Antibody Fv variants against a phage gp6-like head-tail connector protein

The starting design is an antibody Fv modelled against a mostly helical face of a phage gp6-like head-tail connector protein from Pseudomonadota. The structures and the effect of every swap are computed, not measured.

Target sequence: MNLVTLEQAKEHLRVDGNDEDDLIQLKLDAAHEQAVQYLNRSVYDTQAEVDAAVDEDRPMVVNASVKTAILLTLGHLYANRETADIPDGARALLTPWRIHWGV

Starting design: VH: QVQLVQSGAEVKKPGASVKVSCKAFGYTFTDYWLHWVRQAPGQGLEWVGWINPDSGETNYAQKFQGRVTMTRDTSISTAYMELSRLRSDDTAVYYCARFDVEDGKADIWGQGTMVTVSS VL: DIQMTQSPSSVSASVGDRVTIACRASESDVNIINWYQQRPGKAPQLLIYANILLQSGVPSRFSGSGSGTDFTLTINSLQPEDFATYYCQQQAIRSATFGGGTKLEIK

The predicted pose of the binder on its target:
């Protein structure tokens, strides 16, 4: 379901306890959505899911660069910075895996 | 030019306190966090904590809880680190570093402040 | 408590060599790693952030790799100015942990 788990997100944020779990999950979902939108392709946890994604244009299995970009974006959102765009570092991590329009 | 300029070297006795300053130039002081990192002679780098100059929020490494206080004065773009109940093993160079929260990196470092604790 | 184990503690190499420095994180399988260079008597300087991204102004002979718990800094074609100590750092939003450092000696 989640390409980065809530527990992984909390480890990155160094958050103890469960008081913020719903908020962190909401921000993690937003970070995931921003990464996928930038990639312009579907991202799945497993090759079986990619193989089952018939009629999709170049779906991919999640990799370390995508996970790192999601974590950077989550950190930005959690620090309460404006979220108009993904961080520059996250964009740099995603760019090699991006599919451009019209190509 | 973007830079961080720290206060001069300090010599202290065990049990005293020291307050190191870090003045920011060439950028909006409240837009970046500041980390404090120390280095004992011949040793590696050790994270002490950070301050968000905008809110005044801080977080300290567990080792320093109860002994360190980080503050700032936004009117003069200056951050401070005060370490109390000094011990000889607090002898170190103390650095401040500008921290870009977005990219998770410390990109600009002060020149360091040597604090020597000896009897 | 994240601990960063860095190896080797020192290395000697010649100009033009390829050098690799390893860094391993404990206690977490999700880590974001920065790499710093520190020349004698100077403040650290950022080389690599977010595991693999090169900081602006850093020569392309430096590269970062790895994910999860195991990370590597590589210097291709070592230059005389690369004589320094190198630190990896695990970076969380609210904390940081440095490795023990690797002293690189050019011979």

Numbering is sequential along each chain, with binder residues marked VH or VL. In CDR-L1, VL S28 hydrogen-bonds to target E11, while VL V30 and I32 cover target Q8, H12, T68, L71 and L72. CDR-L2 meets target T68, G89, A92 and L93. CDR-L3 holds target R14 and pairs with the backbone of target H12. From CDR-H3, VH E102 rests on target H76 and P87, and VH D103 hydrogen-bonds to the backbone of target G89.

Each trial is made from, and compared with, the best design so far, called the parent.

Trial 1. VL I32R is predicted to bind far worse. The parent's CDR-L1 isoleucine sits against target H12, T68 and L72, and the variant cannot be placed reliably. A long, charged side chain is probably hard to accommodate on this partly nonpolar patch.

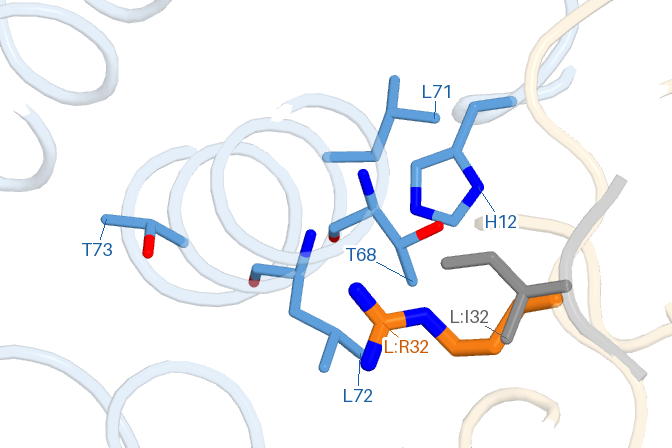
VL I32R laid onto the parent's pose, with the old side chain gray, the new one orange and target H12, T68, L71 and L72 blue. Dashes in these pictures mark polar contacts in a single prediction; the text counts only contacts that most of the models share.

Trial 2. VL L53W is a much poorer predicted binder. This CDR-L2 leucine lies across target G89, A92 and L93, and with tryptophan no dependable binding mode emerges. Glycine and alanine let a helix approach closely, so there may be no room for an indole ring.

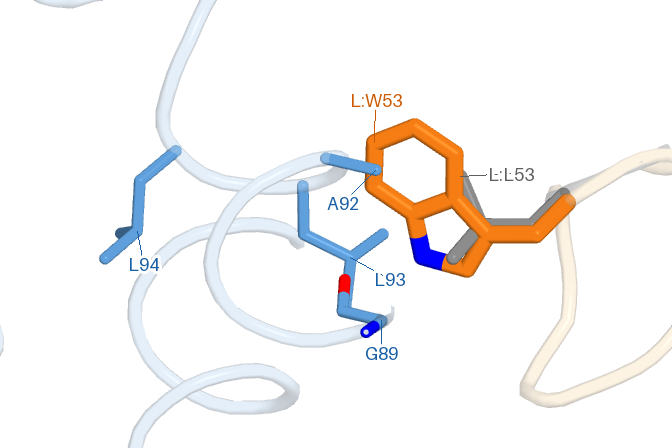
VL L53W laid onto the parent's pose beside target G89, A92, L93 and L94.

Trial 3. VH D31Y + VL Y49W + VL N51R is predicted to be neutral and is not kept. VH residue 31 only grazes target R81 either way. The framework residue VL W49 leans more fully on target G89 than tyrosine does. VL R51 exchanges a hydrogen bond to target T68 for one to S65 and touches A64, while VH E102 loses contact with target P87. Gains and losses may simply cancel.

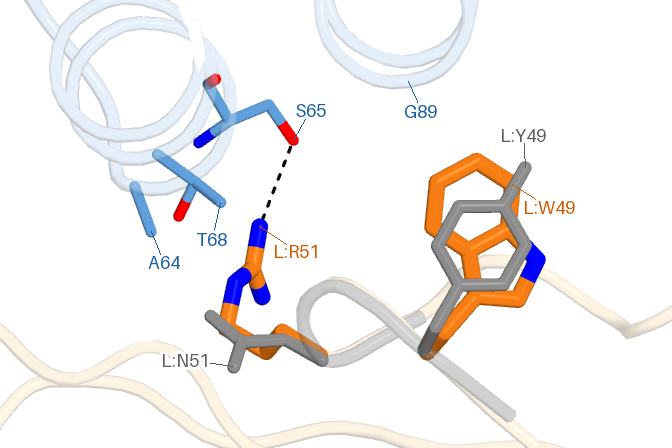
VL N51R and VL Y49W with target A64, S65, T68 and G89.

Trial 4. VH E102F performs about like the parent in silico, so glutamate stays. The ring rests on the same target residues, H76 and P87, while VL I93 loses its backbone hydrogen bond to target H12. An aromatic side chain appears to be tolerated here without a net benefit.

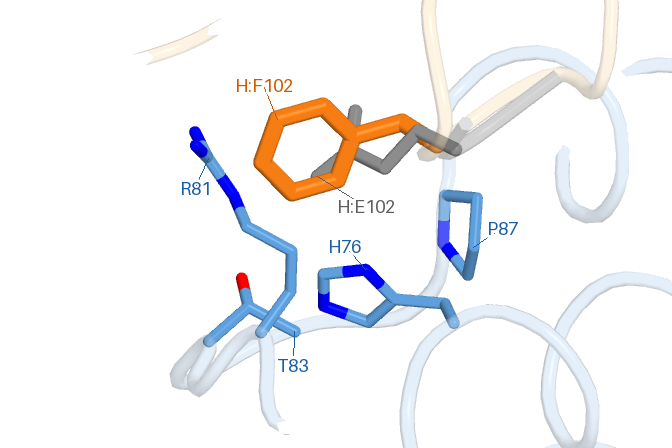
VH E102F with target H76, R81, T83 and P87.

Trial 5. VH G104H is predicted to bind better and becomes the parent. The CDR-H3 glycine has no consistent contact with the target, whereas histidine hydrogen-bonds to target H12 and lies against L72 and G75. The gain plausibly comes from filling unused space with a side chain that also offers a polar partner.

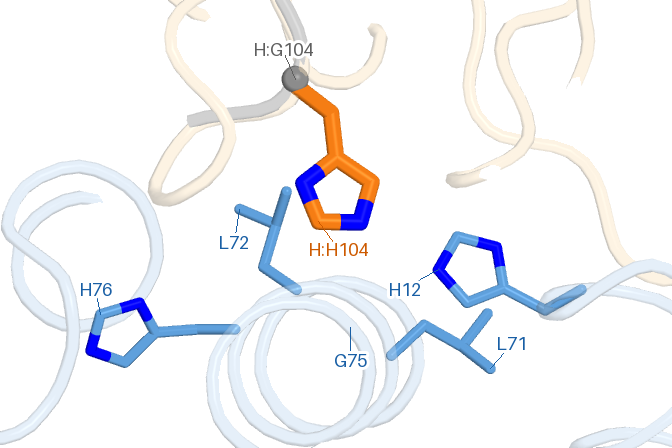
VH G104H with target H12, L71, L72, G75 and H76.

Trial 6. VH D103L is computed to be strongly unfavorable. Aspartate hydrogen-bonds to the backbone of target G89, and the leucine variant has no trustworthy placement. Backbone NH groups near the start of a helix are good partners for a carboxylate, an interaction leucine cannot supply. That probably outweighs any relief from removing a negative charge near target D88.

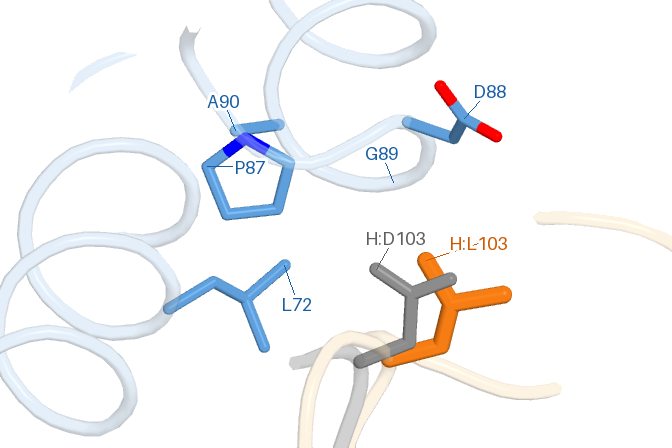
VH D103L with target P87, D88, G89 and A90.

Trial 7. VH D54V leaves predicted binding essentially unchanged and is not carried forward. Neither residue at this CDR-H2 position keeps in contact with the target, which likely explains why so different a side chain matters so little.

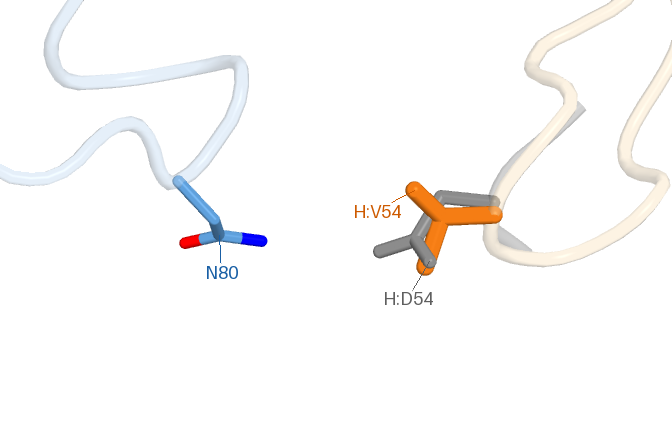
VH D54V with target N80.

Trial 8. VH H104K underperforms by a wide margin in silico. Histidine engages target H12, L72 and G75, but with lysine the modelled complex becomes uncertain. Merely having a side chain here is evidently not enough. Lysine's length, positive charge or inability to accept a hydrogen bond may suit target H12 poorly.

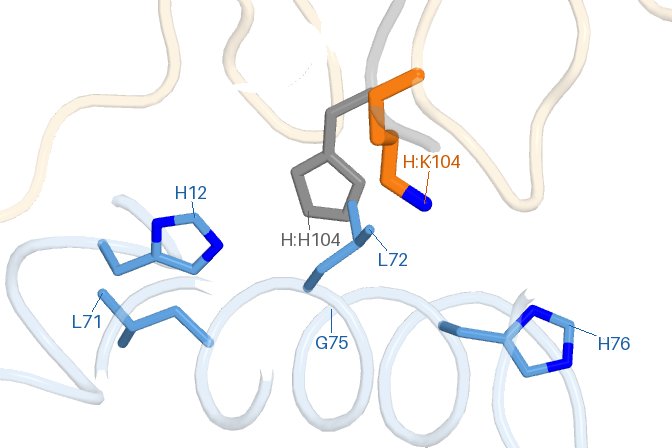
VH H104K with target H12, L71, L72, G75 and H76.

Trial 9. VL V30L is a better predicted binder and joins VH G104H in the parent. Valine touches target Q8 and L71, and leucine keeps both while reaching V4 and K67. Next door, VL D29 gains a hydrogen bond to target Q8. The extra carbon seems to help CDR-L1 cover the surface between two target helices.

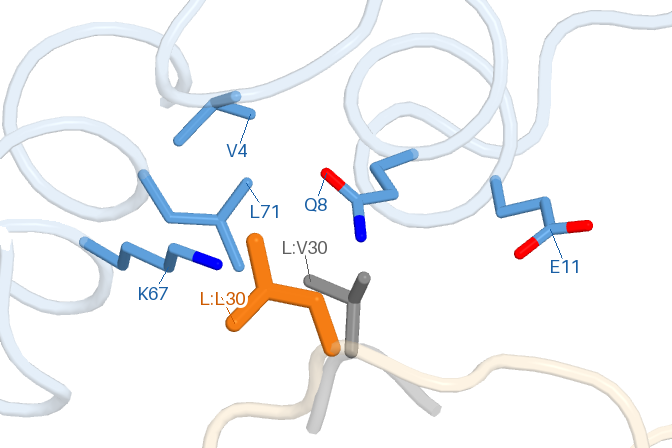
VL V30L with target V4, Q8, E11, K67 and L71.

Trial 10. VH E102I is predicted to be deleterious. Isoleucine still meets target H76 and P87, but lacks the hydrogen bond that glutamate makes to the backbone of target D88 in this parent, despite their like charges. That loss may contribute. However, phenylalanine cannot make the bond either and is neutral in the earlier background, so isoleucine's branched shape could also matter.

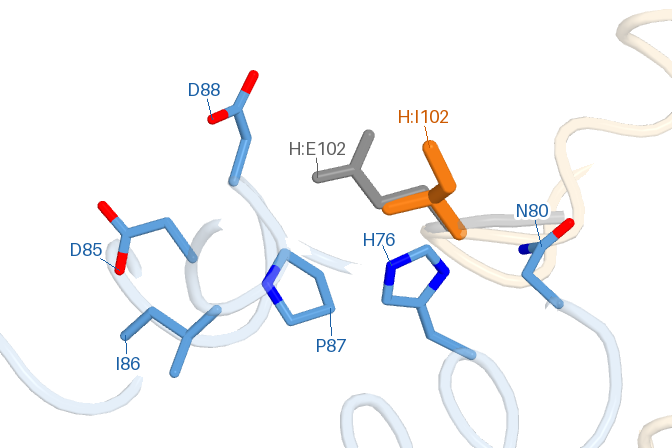
VH E102I with target H76, I86, P87 and D88.

Trial 11. VL A50V is computed to be neutral, and the parent stands. The CDR-L2 alanine only brushes target T68, L72 and L93. Valine settles against both leucines, but VL N51 loses its hydrogen bond to target T68, perhaps offsetting the added packing.

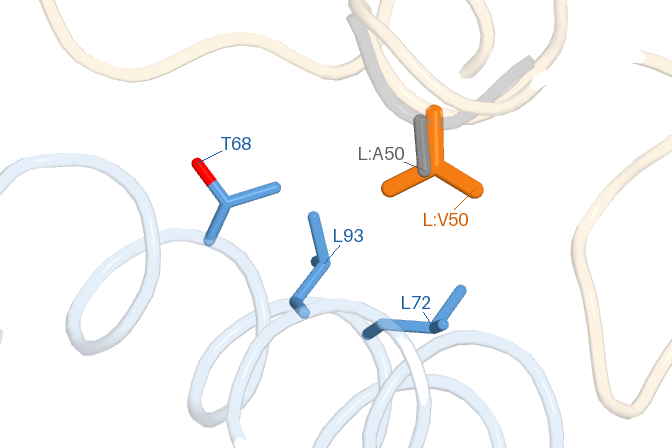
VL A50V with target T68, L72 and L93.

Trial 12. VL I32L is predicted to bind about as well as the parent and is not adopted. Leucine retains the contacts with target H12, L71 and L72 and adds T68. The patch appears to accept either aliphatic shape of this size.

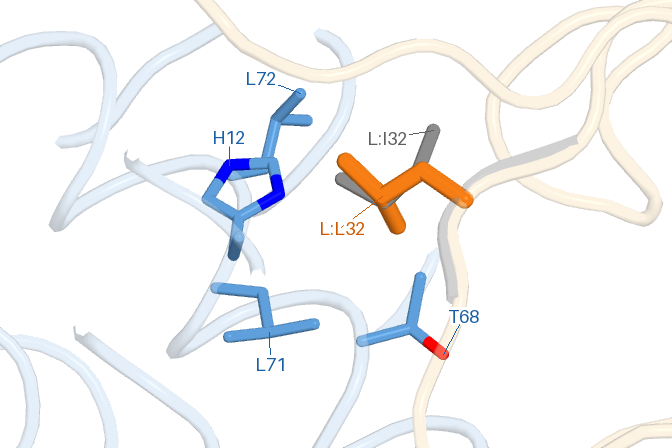
VL I32L with target H12, T68, L71 and L72.

Trial 13. VL I32Q is a poorer predicted binder. Glutamine keeps isoleucine's contacts with target H12, L71 and L72, touches T68 and even hydrogen-bonds to its backbone, so the contacts alone do not explain the drop. Burying an amide beside two leucines may cost more in lost hydration than the bond returns.

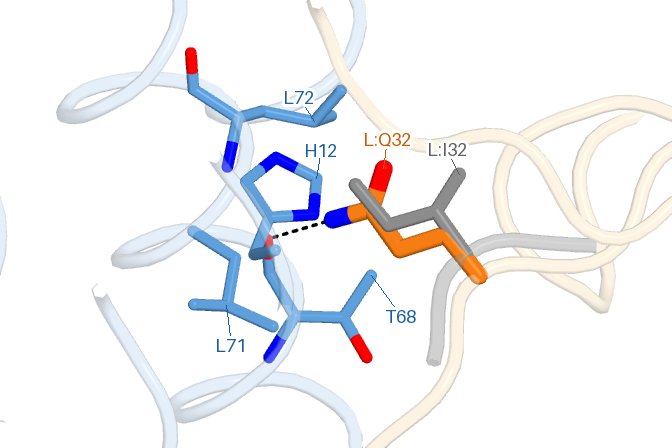
VL I32Q with target H12, T68, L71 and L72.

Trial 14. VH E102F + VL I52K + VL R94M is predicted to bind far worse. In the parent, VH E102 engages target H76, P87 and D88, VL I52 touches target L93, and VL R94 lies on target Y78. The variant yields no reliable arrangement to compare. Since VH E102F alone is neutral in the starting design, suspicion falls on the VL swaps, such as lysine beside a target leucine, but neither is isolated.

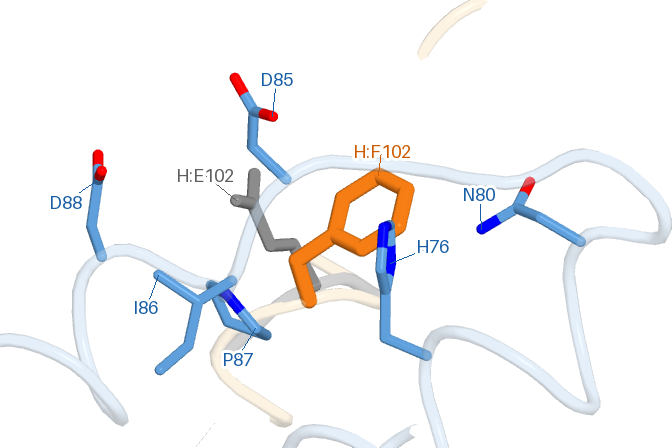
VH E102F laid onto the parent's pose beside target H76, I86, P87 and D88.

Trial 15. VL I32W + VL I52M + VL I93H is computed to be highly unfavorable. All three isoleucines touch the target: VL I32 at H12, L71 and L72, VL I52 at L93, and VL I93 at L13, G75 and A79. Where the variant would sit is unclear. Added bulk or polarity could spoil these largely nonpolar contacts, though no single swap can be blamed.

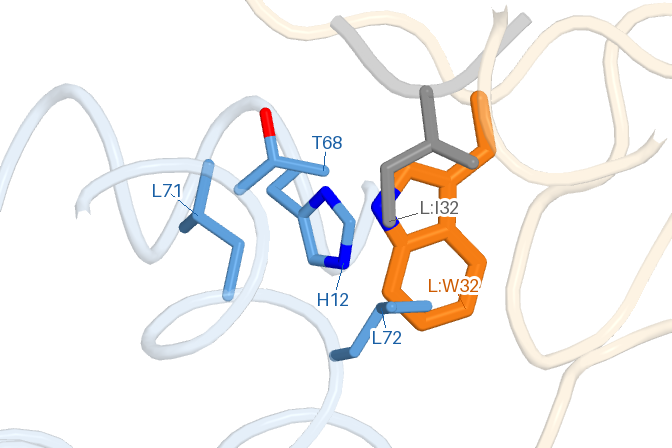
VL I32W with target H12, T68, L71 and L72.

Trial 16. VH D103S + VL S28I + VL D29Y underperforms the parent in silico. VH S103 only skims target L72 and G89, without aspartate's bond to the backbone. VL I28 loses serine's hold on target E11, and VL Y29 rests on E11 but gives up the hydrogen bond to target Q8. The bond from VL N51 to target T68 also goes, while VL I32 gains contact there. The lost hydrogen bonds probably outweigh the removal of like charges near target D88 and E11.

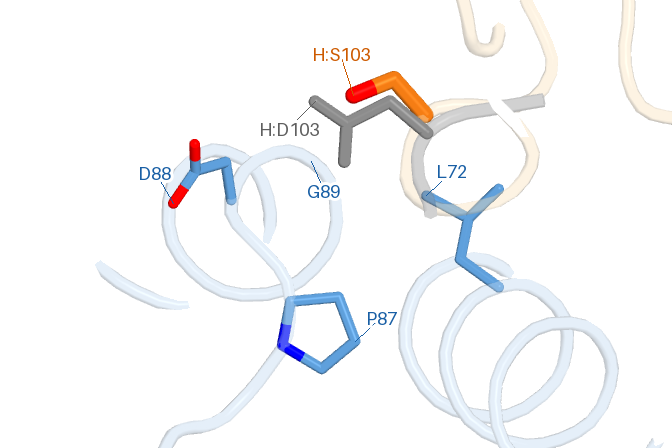
VH D103S with target L72, P87, D88 and G89.

Trial 17. VH H104E + VL S28Y + VL I93L is predicted to bind far better and becomes the parent. VH E104 still hydrogen-bonds to target H12 and touches L72, though no longer G75. VL Y28 trades serine's hydrogen bond to target E11 for packing across E11 and R14. VL L93 preserves the backbone bond to target H12 and the contacts with L13 and G75, and reaches Y78 instead of A79. VL I32 also picks up target T68. A carboxylate partner for histidine, a broader aromatic surface and a better-fitting leucine could each help, but the credit belongs to the combination.

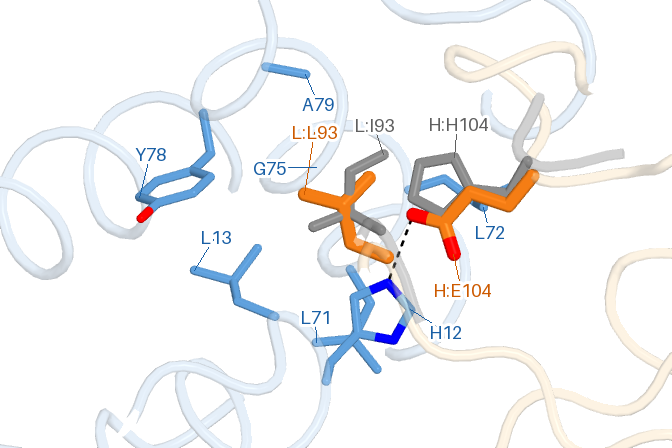
VL I93L and VH H104E with target H12, L13, L72, G75, Y78 and A79.

The best design overall is the one from trial 17, a far better predicted binder than the start, with a confidently modelled interface. Relative to the start, it carries VH G104E + VL S28Y + VL V30L + VL I93L.

Final design: VH: QVQLVQSGAEVKKPGASVKVSCKAFGYTFTDYWLHWVRQAPGQGLEWVGWINPDSGETNYAQKFQGRVTMTRDTSISTAYMELSRLRSDDTAVYYCARFDVEDEKADIWGQGTMVTVSS VL: DIQMTQSPSSVSASVGDRVTIACRASEYDLNIINWYQQRPGKAPQLLIYANILLQSGVPSRFSGSGSGTDFTLTINSLQPEDFATYYCQQQALRSATFGGGTKLEIK

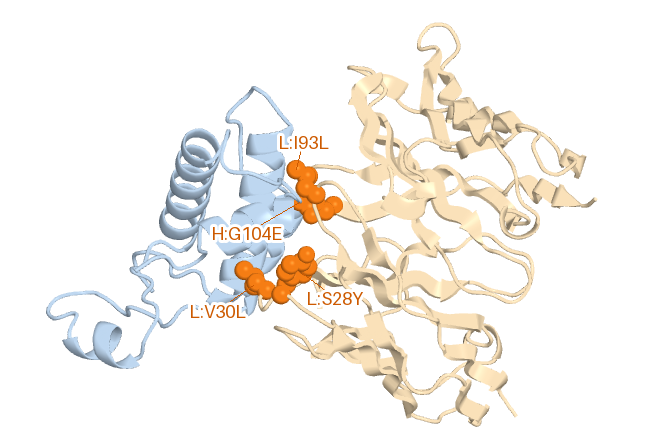
The whole final complex, with the target pale blue, the binder pale orange and the side chains that differ from the start as orange spheres.

So what does this target want? The predictions favor medium-sized aliphatic side chains over its helices. That means leucine at VL 30 against target V4, K67 and L71, isoleucine or leucine at VL 32 over target L71 and L72, and VL I52 and L53 retained around target L93. Leucine at VL 93, near target L13 and Y78, and tyrosine at VL 28, across target E11 and R14, are supported as a set with VH E104.

Around that packing, the predictions favor well-placed hydrogen-bonding groups: aspartate at VH 103 for the backbone of target G89, and histidine or, within that set, glutamate at VH 104 for target H12. VL Q90 and S95 hydrogen-bond to target R14 in both the starting and final models, although no trial tests them.

The swaps to avoid on this evidence are arginine or glutamine at VL 32, tryptophan at VL 53, isoleucine at VH 102, leucine at VH 103 and lysine at VH 104. Extra contact alone is a weak guide, since it often brings no predicted gain when it displaces a hydrogen bond or puts a polar group on the target's leucines.